# Designing a minibinder for a Retropepsins domain-containing protein

The target is a Retropepsins domain-containing protein from Candidatus Hakubella thermalkaliphila.

Target sequence: MAYESKYDSDNFKPPAPIIRCSVSNPASPLKTEPVTVIGLVDSGAGITCIPLEVIRELDLKPVDVRTIYAYDGTGERKVIYSAGVHLPTSESPIIRVVGTEDDHALIGRDILNKWKLILNGPQEQLIVE

Starting binder: SLREKIEELKKKAAEAGNKKYEIAANKLDNMFKRLEELMANPDDPEALRAAKEKYRDRIVALKVSALEDEGGDKEIDDKILDVGDELSEYMN

The predicted pose of the binder on its target:
């Protein structure tokens, strides 16, 4: 069954492919309420990023410290967290994520590479098959 | 070598006179010594596995503390991060 959604033009100029998802604490799945976030589809991101505010709200615990490389090849050590990411594609992976200062998530290639993803710019629509 | 890096870290921590760095250096040293002991004696693989699992969490805590040590001694914190990385690889 294919998943479809429209681009978001309210928060992004020009309109951007987004997926609304929920983030949970995998160590306390019944104790804390998941937090809903806008997830920007970002094939330029190698690792999924979650807003630092959400990481704090869910009390996600660090699981590692790793060097993360930017597109220009510069590296920066960042704290890695373990997060449940609940997607409308019926997937709910537990993955390693980093924090972002932004108020939206970046859905990176750690998730995207598992999909047949179609970005239909003229229709402003994304499809996951 | 990892042994040499731990000894250099212990030396720098002692020179700084800050107890938190000495504690961190000693924790890394003790974990490495215990792992050396367990790997040299293959008769108890359960003990090695249990130590690796426990030490993984401890190493992460030390690395996070070093990364977030604003206003601390950056040279010592970088050495803690480097030793932590190498100790994690030693366990793999």
């Amino acid at each position: 069954m294919a998943y479809e959604s429209k681009y978001d033009s309210d928060n992004f100029k020009p309109p951007a492919p987004i997926i609304r998802c929920s983030v949970s604490n995998p160590a306390s799945p019944l104790k804390t309420e998941p937090v809903t976030v806008i997830g920007l589809v970002d094939s330029g991101a190698g690792i999924t990023c979650i807003p630092l505010e959400v990481i704090r709200e869910l009390d996600l615990k660090p699981v590692d410290v790793r060097t993360i490389y930017a597109y220009d090849g510069t590296g920066e050590r960042k704290v890695i967290y373990s997060a449940g990411v609940h997607l409308p594609t019926s997937e709910s992976p537990i993955i390693r994520v980093v924090g972002t200062e932004d108020d939206h998530a970046l859905i990176g290639r750690d998730i995207l590479n598992k999909w047949k993803l179609i970005l239909n710019g003229p229709q402003e629509q994304l499809i996951v098959e | 070598s990892l042994r040499e890096k731990i000894e250099e870290l212990k030396k720098k921590a002692a020179e700084a006179g800050n107890k938190k760095y000495e504690i961190a250096a000693n924790k890394l040293d003790n974990m490495f010594k215990r792992l050396e002991e367990l790997m040299a004696n293959p008769d108890d693989p359960e003990a090695l596995r249990a130590a690796k699992e426990k030490y993984r969490d401890r190493i992460v805590a030390l690395k996070v503390s070093a990364l977030e040590d604003e206003g601390g001694d950056k040279e010592i914190d970088d050495k803690i991060l480097d030793v932590g990385d190498e100790l994690s690889e030693y366990m793999n």

All structures and outcomes here are computed predictions, not laboratory measurements.

## Variant 1

Q: What happens with L to Q at binder position 67 and L to E at 81?

A: Predicted binding is much weaker, so the starting design remains the current lead. In that design, L67 on helix 3 rests against target V65 and R77, and L81 on helix 4 also meets R77. The variant has no reliable placement, perhaps because it loses nonpolar contact.

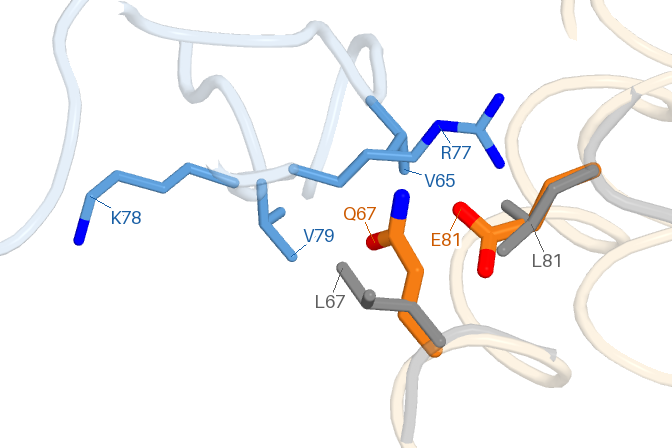
L to Q at 67 and L to E at 81, overlaid on the earlier pose near V65 and R77, with old side chains gray, new ones orange and target residues blue. In every panel, a dashed line is a polar contact in that particular model; the description keeps to bonds found in a majority of the models.

## Variant 2

Q: How about K to W at position 63, D to E at 78 and D to Q at 82?

A: Predicted binding becomes far weaker, with no dependable pose. In the current lead, K63 on helix 3 forms a salt bridge with target D64 and hydrogen-bonds to the backbone of target V65. On helix 4, D82 pairs with target R77, which D78 only grazes. Removing the charges at 63 and 82 may be the cost.

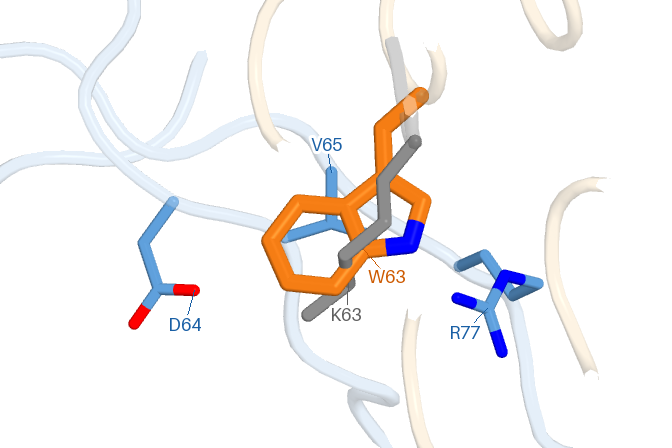
K to W at 63, near target D64, V65 and R77.

## Variant 3

Q: What follows from V to I at position 64, E to S at 68 and L to T at 81?

A: Much weaker binding is predicted, and the placement is uncertain. In the current lead, helix 3 sets V64 against target P62 and E68 at the edge of target V79, while L81 meets R77. No edit can be blamed individually.

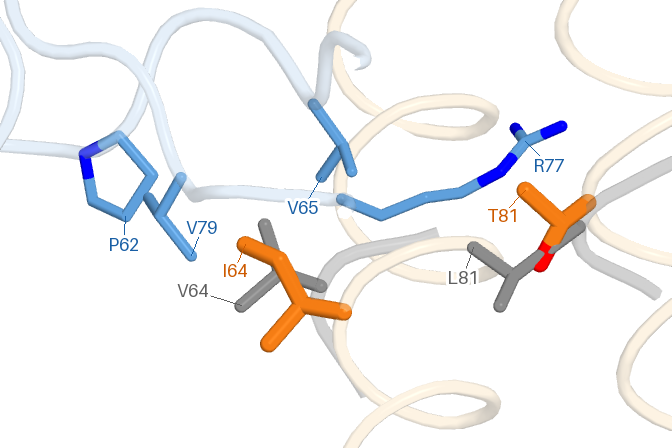
V to I at 64 and L to T at 81, near target P62 and R77.

## Variant 4

Q: What about V to L at position 60, L to Q at 67, L to K at 81 and D to M at 85?

A: This gives far weaker predicted binding and no settled pose. In the current lead, V60 on helix 3 lies against target P62, V63 and D64, and D85 on helix 4 pairs with target R77. Removing that acid while placing a positive lysine nearby plausibly disfavors the arginine.

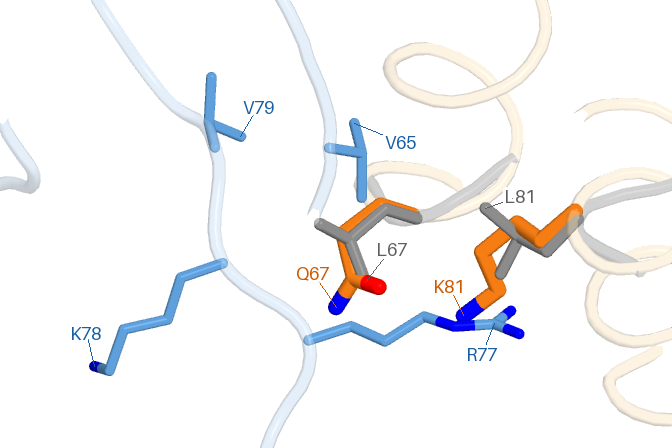
L to Q at 67 and L to K at 81, overlaid on the earlier pose near target V65 and R77.

## Variant 5

Q: What comes of V to L at position 64, L to N at 81 and E to D at 89?

A: Predicted binding is stronger, and this becomes the current lead. The longer L64 keeps target P62 and also reaches V65 and V79, a nonpolar patch suited to leucine. N81 stays against target R77 and adds a hydrogen bond to it. On helix 4, D89 forms a salt bridge with target R66, where E89 had no steady contact.

These gains seem to outweigh losing the bridge from D82 to R77 and bringing K63 near the positive R66 and R77. The edits share the credit.

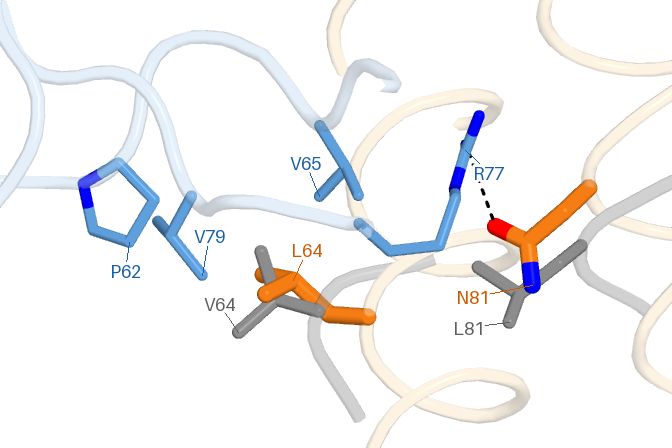
V to L at 64 and L to N at 81, among target P62, V65, R77 and V79.

## Variant 6

Q: How do D to E at position 57 and E to Y at 68 fare?

A: They give stronger predicted binding and are carried forward. Neither helix 3 position touches the target steadily in the preceding design. Y68 now brushes target V79 and binder V60 regains contact with P62, while E57 remains out of contact. These small shifts only partly explain the gain.

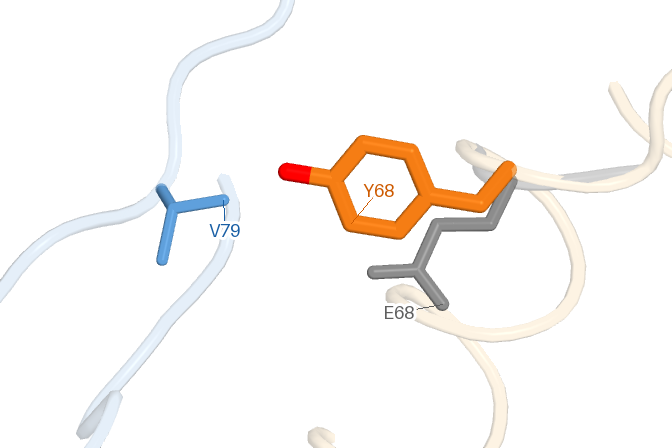
E to Y at 68, beside target V79.

## Variant 7

Q: What happens with K to Q at position 63, N to D at 81, D to Y at 85 and N to Y at 92?

A: Binding is predicted to be much weaker, with no trustworthy pose. The edits remove the charges that pair K63 with target D64 and D85 with target R77, a likely cause. They also replace N81, another partner of R77, and the terminal N92, which has no steady contact.

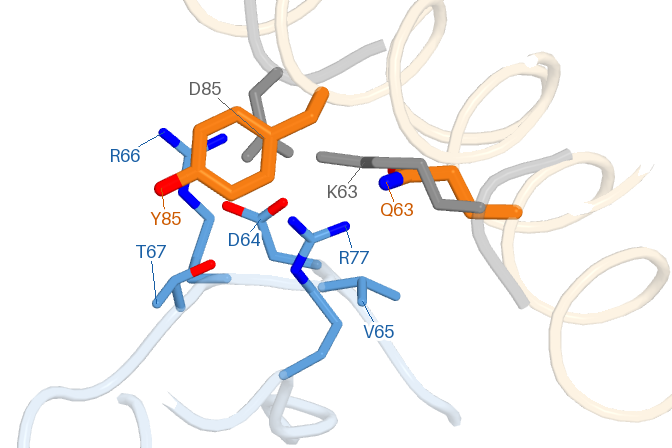
D to Y at 85 and K to Q at 63, near target D64, R66 and R77.

## Variant 8

Q: What do A to S at position 16 and A to E at 50 do?

A: Predicted binding is essentially unchanged, and neither edit is kept. These positions, on helices 1 and 3, make no steady target contact before or after.

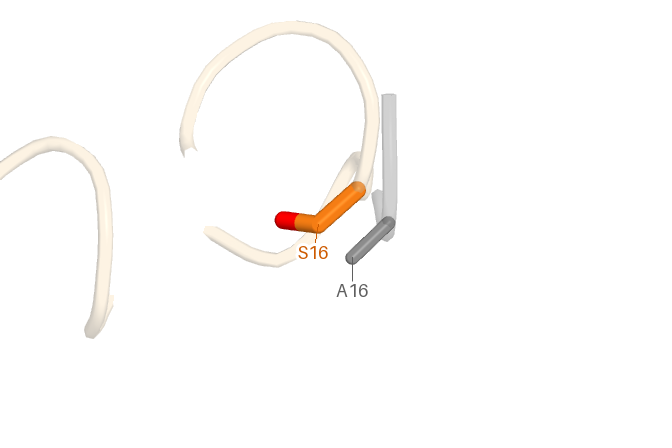
A to S at 16, with no target residue close enough to draw.

## Variant 9

Q: How about V to Y at position 60, D to Q at 85, S to E at 88 and N to Y at 92?

A: The prediction is for far weaker binding and no clear placement. Tyrosine may crowd V60's spot by target P62, V63 and D64, and glutamine cannot replace D85's salt bridge to R77. In the current lead, S88 on helix 4 only skims target R66, and N92 has no steady partner.

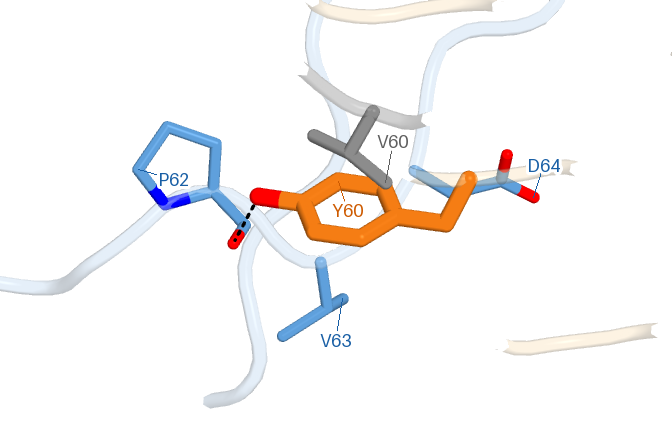
V to Y at 60, near target P62, V63 and D64.

## Variant 10

Q: What results from K to F at position 63 and N to Y at 81?

A: Predicted binding turns much weaker, and no pose is reliable. Bulky rings replace the lysine that holds target D64 and V65 and the compact amide that hydrogen-bonds to R77. Either could be responsible.

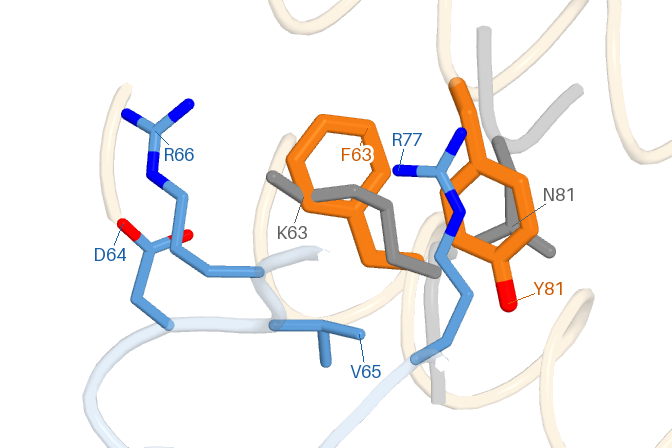
K to F at 63 and N to Y at 81, near target D64, V65 and R77.

## Variant 11

Q: What about L to S at position 64, N to A at 81 and D to P at 89?

A: Far weaker binding is expected, with the pose unresolved. Serine probably cannot cover target P62, V65 and V79 as L64 does. Alanine cannot make N81's hydrogen bond to R77, and proline removes the acid facing R66 and may distort helix 4.

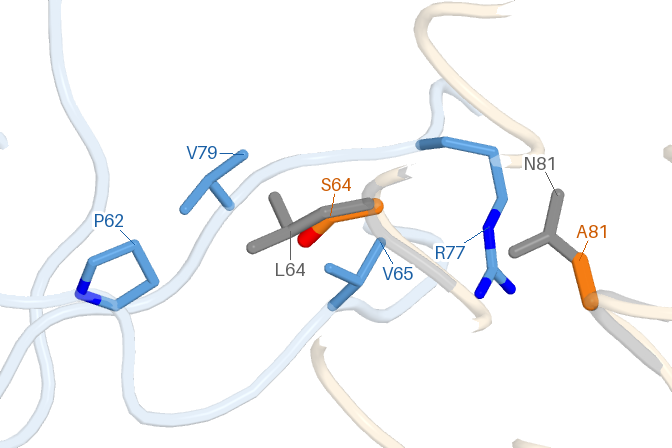
L to S at 64 and N to A at 81, overlaid on the earlier pose near target P62, V65, R77 and V79.

## Variant 12

Q: What follows from P to K at position 45, A to E at 50, S to T at 88 and N to Q at 92?

A: Stronger predicted binding makes this the current lead. T88, with its extra methyl group, rests against target R66, which S88 only skimmed. Q92 now grazes R66 too, while binder V60 loses contact with target D64. Positions 45 and 50 on helix 3 still lack steady contacts. The closer fit around R66 may help, but no edit is isolated.

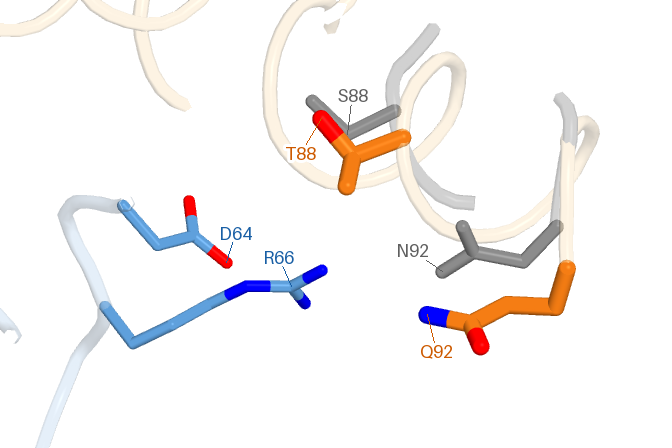
S to T at 88 and N to Q at 92, near target D64 and R66.

## Variant 13

Q: How do E to D at position 57, V to K at 60, L to I at 67 and D to E at 89 fare?

A: Predicted binding is much weaker, without a dependable pose. Lysine puts a charge where V60 touches nonpolar target V63, which may hurt. The subtler edits alter L67 against target R77, D89 opposite R66, and E57, which has no steady contact.

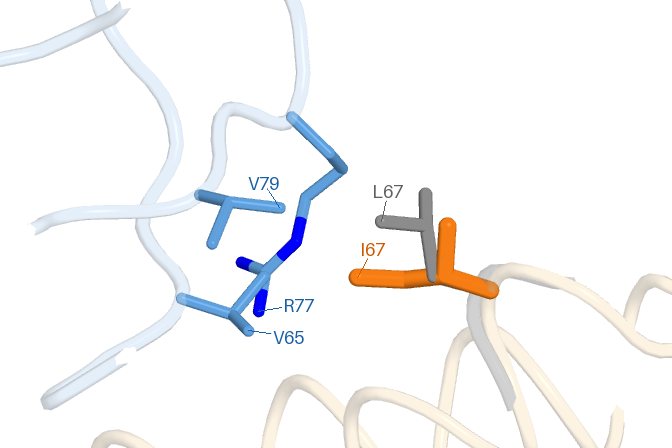
L to I at 67, overlaid on the earlier pose near target V65, R77 and V79.

## Variant 14

Q: What does G to A at position 84 do?

A: It yields stronger predicted binding and is kept. Neither residue touches the target steadily, so contacts do not explain this. Alanine favors helices more than glycine does and may steady helix 4.

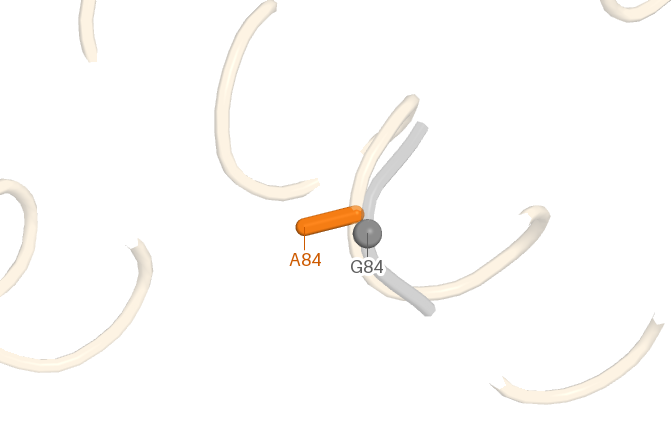
G to A at 84, with no target residue close enough to draw.

## Variant 15

Q: What comes of R to Y at position 58 and I to L at 59?

A: Binding is predicted to be stronger, and both edits join the current lead. These helix 3 positions have no steady target contact before or after, so the effect may be indirect.

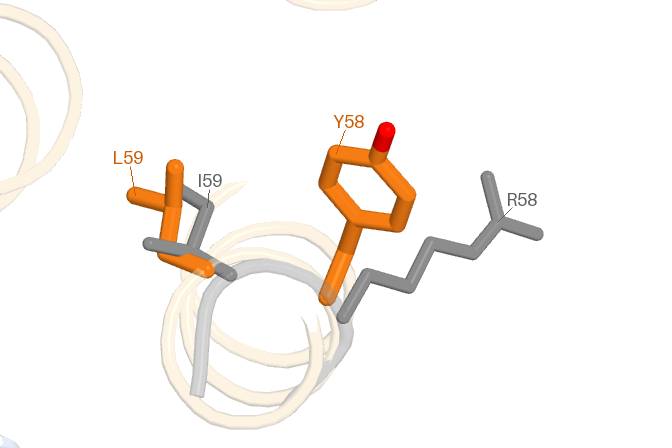
R to Y at 58 and I to L at 59, with no target residue close enough to draw.

## Variant 16

Q: What happens with K to Q at position 63?

A: Predicted binding is far weaker, and no convincing pose remains. Glutamine can still donate hydrogen bonds and avoids repulsion from target R66 and R77, but it cannot form a salt bridge with target D64. This single edit suggests that lysine's charge and reach matter, consistent with the results for tryptophan and phenylalanine.

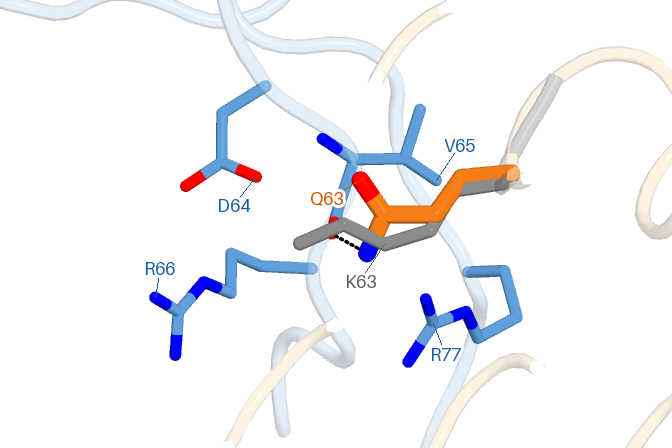
K to Q at 63, among target D64, V65, R66 and R77.

## Variant 17

Q: How about K to W at position 63 and Y to R at 68?

A: Much weaker binding is predicted, with an uncertain placement. Losing K63's hold on target D64 and V65 could be enough, so the effect of replacing Y68's light touch on target V79 is unknown.

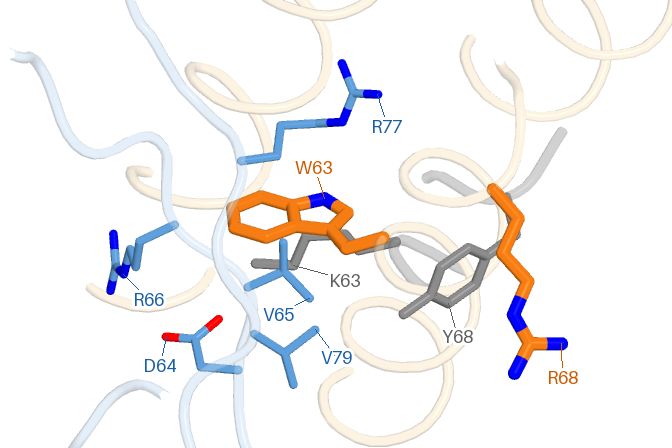
K to W at 63 and Y to R at 68, near target D64, V65 and V79.

## What this target wants

Variant 15 is the best design, with a confidently modelled interface and far stronger predicted binding than the start.

Final binder: SLREKIEELKKKAAEAGNKKYEIAANKLDNMFKRLEELMANPDDKEALREAKEKYREYLVALKLSALYDEGGDKEIDDKINDVADELTDYMQ

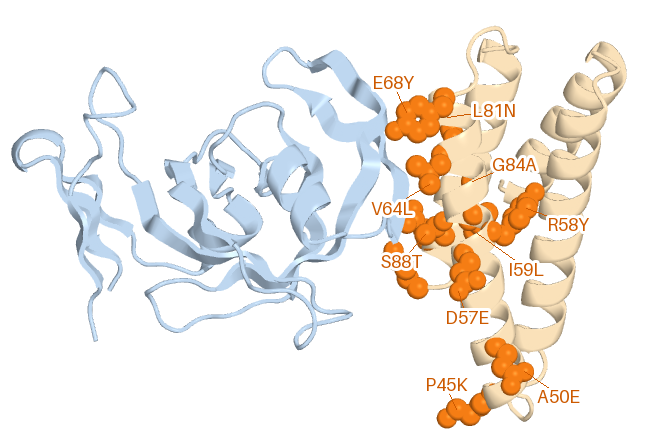
The final complex, with the target pale blue, the binder pale orange and side chains that differ from the start as orange spheres.

The predictions favor a binder whose helices 3 and 4 cover a mostly strand surface, target residues 62 to 66, 77 and 79. The clearest preference is lysine at binder position 63, pairing with target D64 and the V65 backbone. Around it they favor aliphatic side chains: V60 against target P62 and V63, L64 across P62, V65 and V79, and L67 against R77.

On helix 4, they favor acids facing the target's arginines, D85 for R77 and D89 for R66. Compact polar neighbors complete the fit: T88 meets R66, and N81 meets R77, though without its earlier hydrogen bond. Outside the contact surface, A84 and the Y58 and L59 pair also improve predicted binding.

Above all, the predictions argue against replacing K63. They also caution against removing the acids at 85 and 89, or putting polar or bulky residues at 60, 64 and 67, though those edits appear only in combinations.